# Binding the helix and loop surface of an MPN domain-containing protein

An exposed isoleucine sits on a helix at the middle of this site, with leucines nearby, basic side chains to one side and loops to the other. The target is an MPN domain-containing protein from Bacillota, and the binder is an 82-residue miniprotein that meets it mainly through helices 3 and 4. All structures and binding effects here come from computation, not experiment.

Target: MSLLSTAALLEEQILDSPQAVVELMAKELSQYDREVFCILNMKNNGQVINMNLVSVGTINASLVIPREVFKSSILANASAIIGLHNHPSGNVKPSKEDMIVTRKLQKCGQLLGIELLDHIIVGGTNGKMLSFREEKMLNMTGRMDWER

Starting binder: DKEEAIRILERILKMADDNPEYVKALKDLKEAVENSDGDNIKVLKNLRELLYLKRKYENDPKYAGVKEEIKKVIVKILDIFL

This is the structural model for those sequences.
Amino acid sequence: MSLLSTAALLEEQILDSPQAVVELMAKELSQYDREVFCILNMKNNGQVINMNLVSVGTINASLVIPREVFKSSILANASAIIGLHNHPSGNVKPSKEDMIVTRKLQKCGQLLGIELLDHIIVGGTNGKMLSFREEKMLNMTGRMDWER
Amino acid sequence: DKEEAIRILERILKMADDNPEYVKALKDLKEAVENSDGDNIKVLKNLRELLYLKRKYENDPKYAGVKEEIKKVIVKILDIFL
Repeated sequence: MSLLSTAALLEEQILDSPQAVVELMAKELSQYDREVFCILNMKNNGQVINMNLVSVGTINASLVIPREVFKSSILANASAIIGLHNHPSGNVKPSKEDMIVTRKLQKCGQLLGIELLDHIIVGGTNGKMLSFREEKMLNMTGRMDWER
Repeated sequence: DKEEAIRILERILKMADDNPEYVKALKDLKEAVENSDGDNIKVLKNLRELLYLKRKYENDPKYAGVKEEIKKVIVKILDIFL
């Protein structure tokens, strides 16, 4: 299955379970030999609305532009998002740029009321994954960066 | 530009003048945009409230036109302030 096929399943509302979508996306992303960054737009009830392919190529804080990400989310009427990208090397440890991107999206999401629920890094051929939420790398307190 | 965003907000206010929630949120956002000499945080906080209302009334046909204009002004505001 390709990212285009996954996008079609989401558009037809055939597949909307967040766990099922993430598992499918992880398998598809693991096949890429370059970094690919996607956003899942989510409803209040946790169902997936659609997928936004944000960038292809090495993840860089200047290439993931929050304005463009959240325009997609607003047009989809999303209340939350999940970020996903792969590391072709198979090493799922977040880079410095991954941390910067995550914080930017988290900060903007908090301001707009479209929360970043998780950021998931998919390894290449080794099947490994890392969840920022599970690794406690997301700022999950009620006190937000915008208050500082 | 800010003037375009303000014109859209004024149009939406006229369209949704029967809904106190919309009237409050749109007036607050318009004021924040008008007074935004570098205070983007206040604009974005008021934009968040308008987004909540857009979701709340998403399927109400009475506000279908309001919804479409809200999408336009949100995009303009994000281009200016984000």

Each variant is compared with the baseline, the best design up to that point. Residues belong to the binder unless marked as the target's.

## The charged side chains of helices 3 and 4

R48I, R55Y and D79Q together make a far poorer predicted binder. In the baseline, R48 hydrogen-bonds to the backbone of target Q110, D79 forms salt bridges with target R67 and K71, and R55 grazes the target's loops. The new side chains give up three charges, but the variant has no reliable placement and no single change can be blamed.

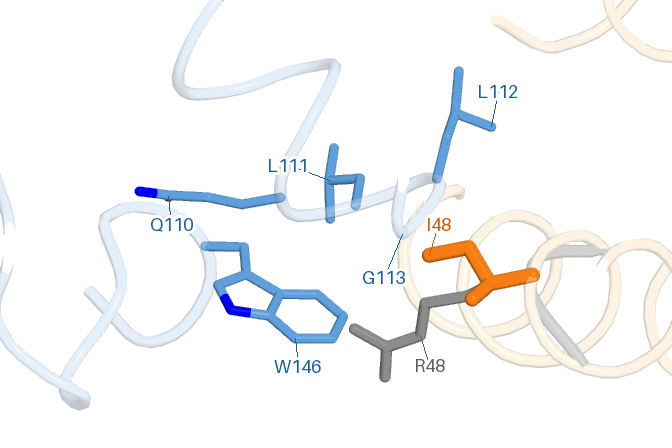
R48I laid onto the baseline pose, with the old side chain gray, the new one orange, and target Q110, L111, L112, G113 and W146 blue. These views use one predicted model apiece and draw its polar contacts as dashes; the text follows the consensus of the predictions, so the two can differ.

K45R scores about level with the baseline. Lysine rests against target W146, whereas arginine only brushes target W146 and R148, which suggests that this packing matters little.

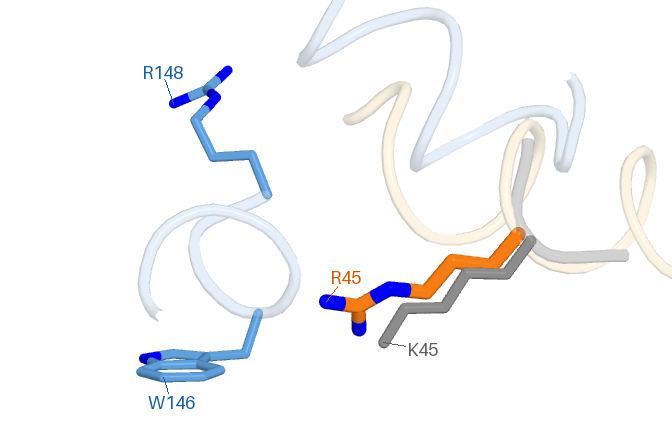
K45R beside target W146 and R148.

K71F leaves predicted affinity essentially unchanged. The ring keeps lysine's contact with target L75 and adds target I74. That gain may be offset elsewhere, as R48 leaves target L111 and L78 leaves target K71.

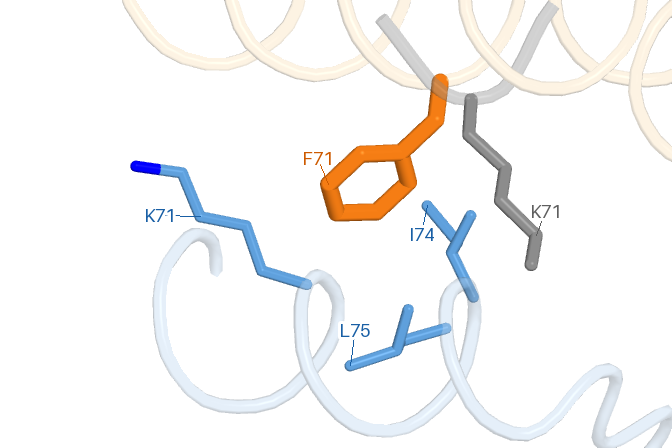
Binder K71F with target K71, I74 and L75.

## Helix 3 and positions outside the interface

With K54M, predicted affinity is higher, and the change is carried forward. Lysine hydrogen-bonds to target N77 and the backbone of target I74, while methionine hardly reaches either. E58 also loses its bond to target N77, but K71 gains one to the backbone of target L75. Shedding a charge that is costly to bury may outweigh the lost bonds.

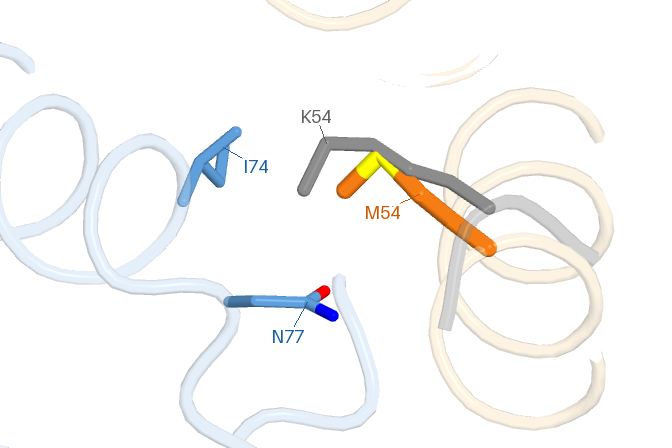
K54M near target I74 and N77.

L51V scores far above the baseline and becomes part of it. Leucine lies against target I74 and L112, whereas valine meets target I114, and I41, L44 and K45 all gain contact with target L111. The shorter side chain probably lets helix 3 settle closer, given the neighbours it has here.

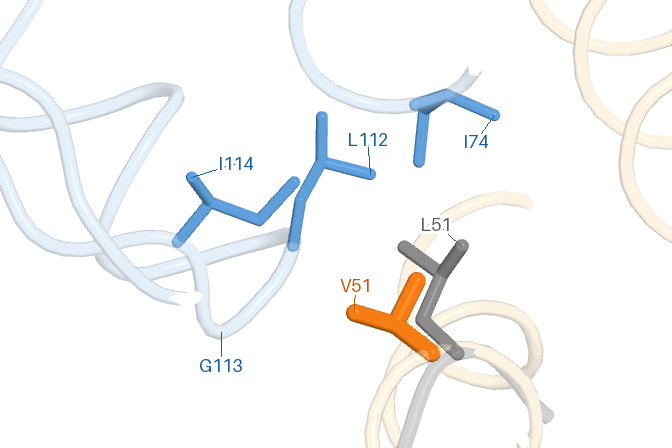
L51V among target I74, L112, G113 and I114.

D17P is predicted to be very harmful. Neither residue makes lasting contact with the target from this loop, yet the interface shifts: V51 moves from target I114 to target I74, and M54 loses a backbone hydrogen bond to target N77. Proline's rigid backbone may disturb the fold, though the contacts do not establish a cause.

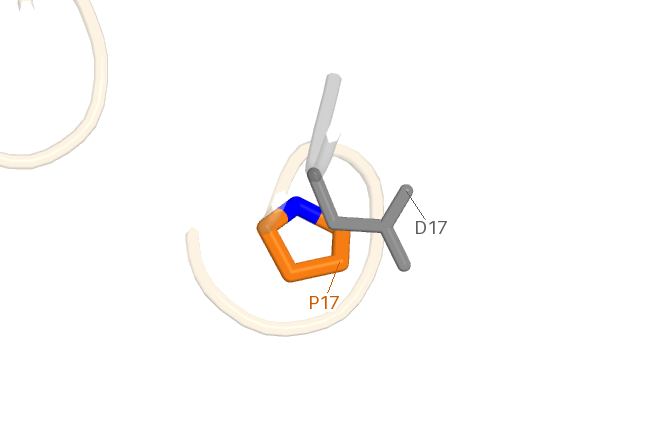
D17P, with no target residue close enough to draw.

V51A lowers predicted affinity. Alanine gives up valine's packing against target I114 and only skims target I74, while K45 loses target L111. A single methyl group seems too small to fill this hydrophobic space.

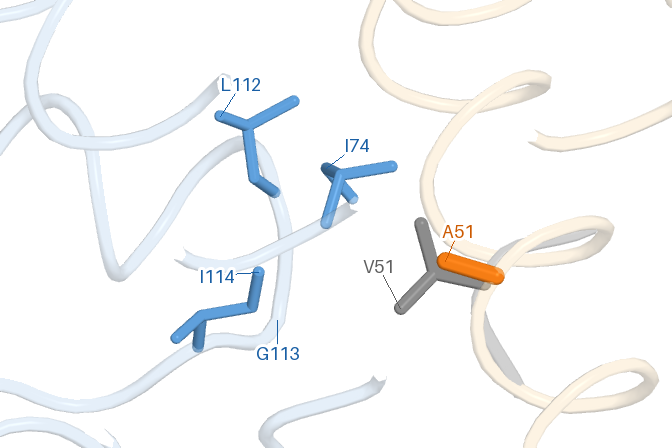
V51A among target I74, L112, G113 and I114.

D1S is predicted to be harmless, with no gain to carry forward. Neither side chain holds a contact with the target from this end of the chain.

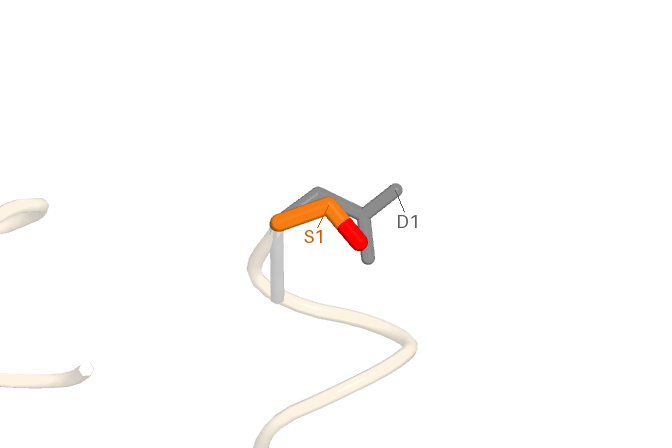
D1S, with no target residue within drawing range.

## Contacts with the target's helices and loops

Combining E58T, K71G and L82G gives much lower predicted affinity. E58 is marginal to the baseline interface, but K71 lies against target I74 and L75, and L82 against target R67 and C108. Glycine removes both side chains and may loosen helix 4. No dependable complex emerges, and the individual costs are unresolved.

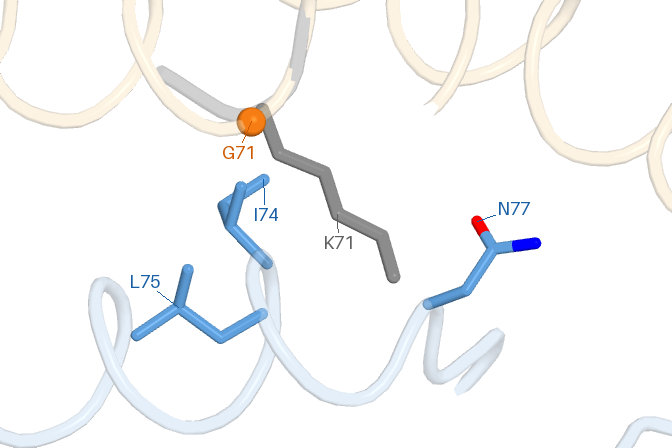
K71G laid onto the baseline pose, with target I74, L75 and N77.

M54N is about as good a predicted binder as the baseline. Methionine bonds to target N77 through its backbone, while asparagine makes only glancing contact there. Since two quite different neutral residues perform alike, the earlier gain plausibly comes from removing lysine. M54 stays.

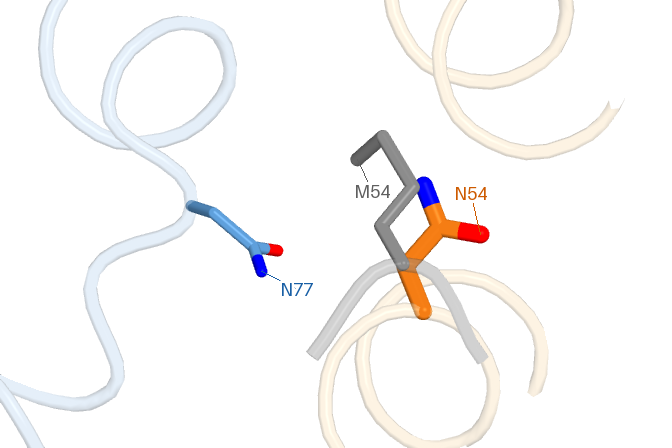
M54N beside target N77.

The variant with L44E, K67G and L78F scores far below the baseline. L44E puts a charge where leucine meets target L111, K67G places a flexible residue in a helix, and L78F enlarges a side chain fitted against target F70, K71 and L112. Any of these could contribute, and the binding arrangement is uncertain.

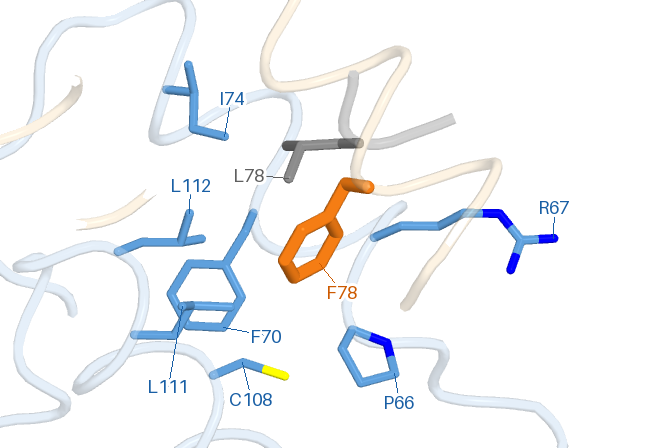
L78F with target P66, R67, F70, I74, C108, L111 and L112.

Predicted affinity is much lower with R55M. In this baseline, arginine hydrogen-bonds to the backbones of target A78 and G113 and rests on target S79. Methionine keeps the packing but cannot donate those bonds, so the bridge between the two target loops appears to be what counts.

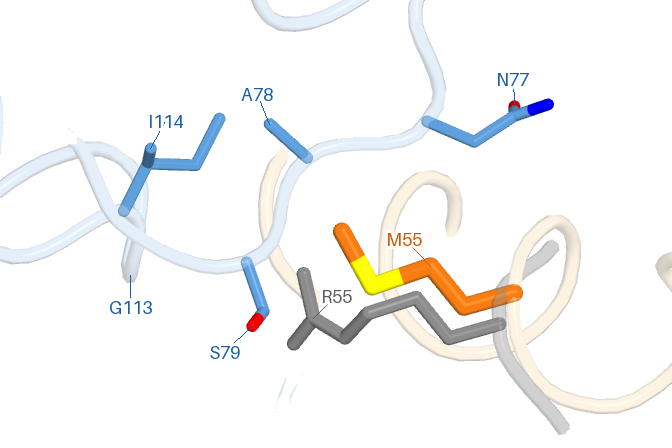
R55M with target N77, A78, S79, G113 and I114.

Together, R48M, M54I and V75A are predicted to be strongly harmful. Methionine cannot reproduce the bonds from R48 to the backbones of target Q110 and L111, and alanine offers target K71 and L75 less surface than valine. Isoleucine adds branching near the backbone bond to target N77. Without a trustworthy structure, these remain possible causes.

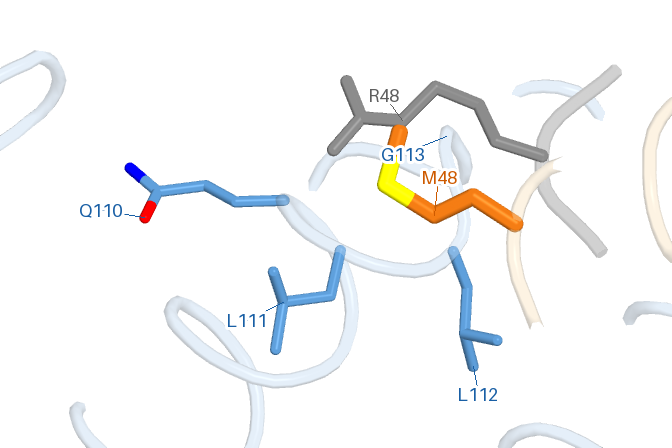
R48M with target Q110, L111, L112 and G113.

Binder I74F makes a poorer predicted binder. The ring retains contact with target I74 and adds target L112, but V51 loses target I114 and M54 loses its bond to target N77. Extra bulk here may push helix 3 out of position.

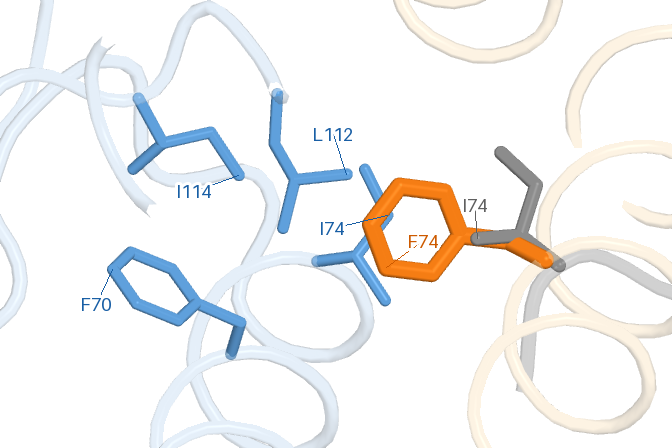
Binder I74F with target F70, I74, L112 and I114.

L78F alone scores far below the baseline. Leucine nestles against target F70, K71 and L112, while phenylalanine leaves no convincing bound arrangement, probably because the rigid ring does not fit. This change could by itself account for the earlier result with L44E and K67G, though that does not clear those two.

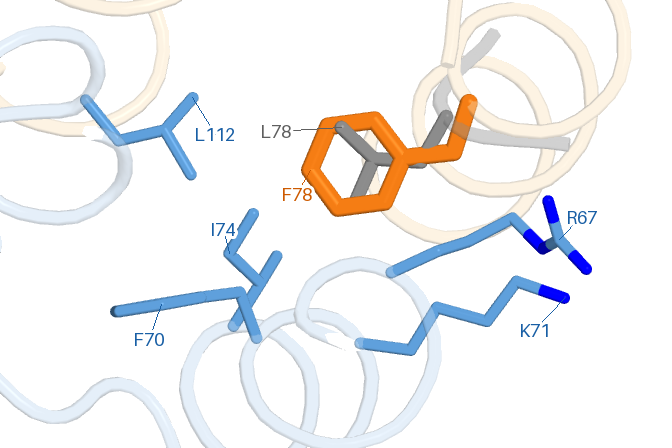
L78F with target R67, F70, K71, I74 and L112.

With I41V, R55K and L82V, predicted affinity is far lower. The valines shorten side chains that reach target L111 from position 41 and target R67 and C108 from position 82. Lysine keeps the charge of R55 but lacks the forked group suited to bonding two loops. The binder cannot be placed reliably, and the effects cannot be separated.

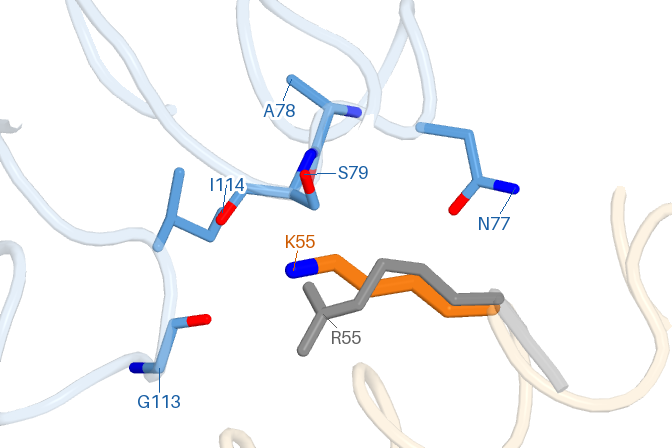
R55K laid onto the baseline pose, with target N77, A78, S79, G113 and I114.

K45M, R55H and K71W yield a much poorer predicted binder. Histidine is probably too short to span target A78 and G113, tryptophan may forfeit the bond from K71 to the backbone of target L75, and methionine alters a contact with target L111. The modelled complex is too uncertain to say which matters.

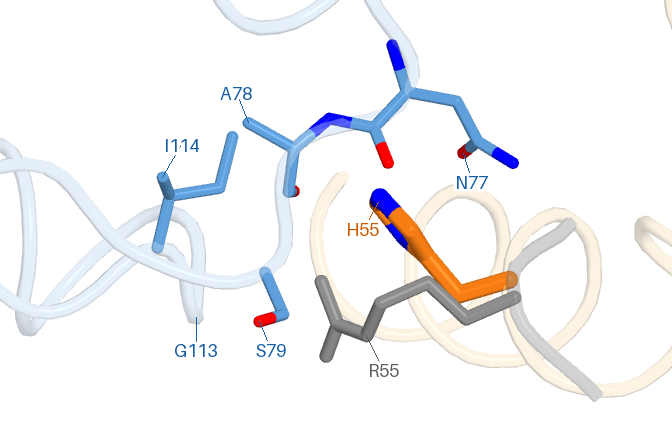
R55H laid onto the baseline pose, near target N77, A78, S79, G113 and I114.

## Around target I74 and L112

V51L, K67R and I74G together score above the baseline, and all three are carried forward. Leucine trades valine's contact with target I114 for target I74, which glycine now scarcely touches. L78 also gains target I74, and M54 settles against target N77. Position 67 only grazes target N77 with either side chain. Glycine may make room for the leucine that fared worse with isoleucine at position 74, but no variant isolates that effect.

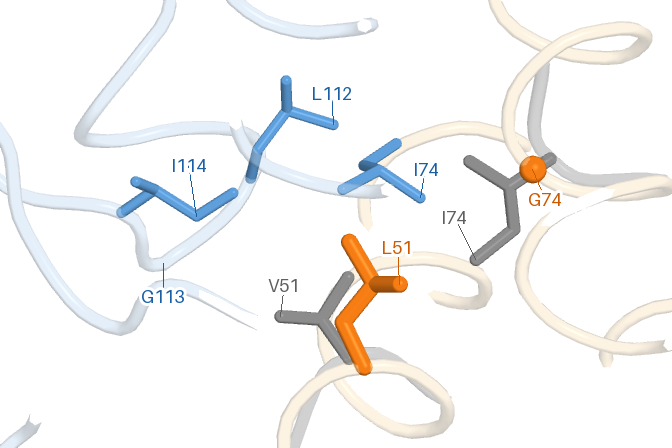
Binder V51L and I74G with target I74, L112, G113 and I114.

R48K is predicted to be neutral and is not kept. Lysine preserves the packing along target L111, L112 and G113 without the hydrogen bond to target Q110, so that bond appears dispensable.

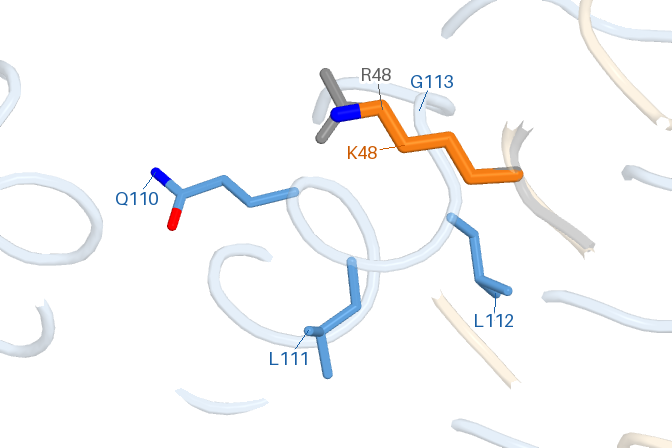
R48K with target Q110, L111, L112 and G113.

## The interface as a whole

The best design is the one produced by V51L, K67R and I74G. Because position 51 returns to leucine, it differs from the start only by K54M, K67R and I74G. It is a far better predicted binder than the start, and its interface is modelled with confidence.

Final binder: DKEEAIRILERILKMADDNPEYVKALKDLKEAVENSDGDNIKVLKNLRELLYLMRKYENDPKYAGVREEIKKVGVKILDIFL

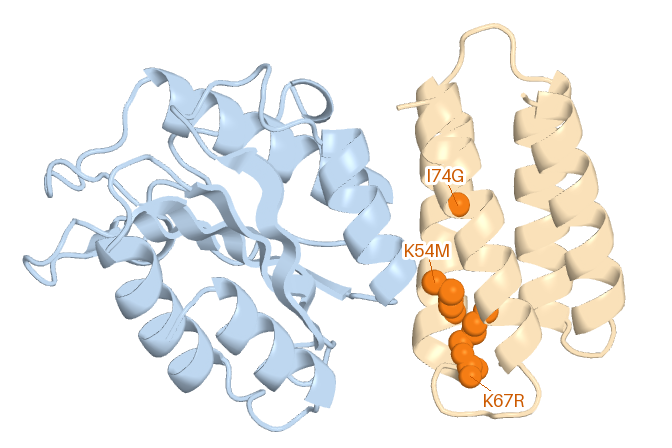
The final complex, with the target pale blue, the binder pale orange and side chains that differ from the start as orange spheres.

The predictions favor an aliphatic centre bordered by polar contacts. The clearest preferences are arginine at 55, bonding to the backbones of target A78 and G113, and leucine at 78, against target F70, K71, I74 and L112. Positions 51 and 74 seem best chosen together: valine suits 51 when 74 is isoleucine, while leucine does well alongside G74 and R67.

At the border, position 48 accepts arginine or lysine, and position 54 does better with methionine or asparagine than with lysine. D79 pairs with target R67 and K71, and I41, V75 and L82 extend the hydrophobic contact, although these four binder positions are never changed alone. The predictions argue against phenylalanine at 74 or 78, alanine at 51, proline at 17 and giving up the hydrogen bonds of R55.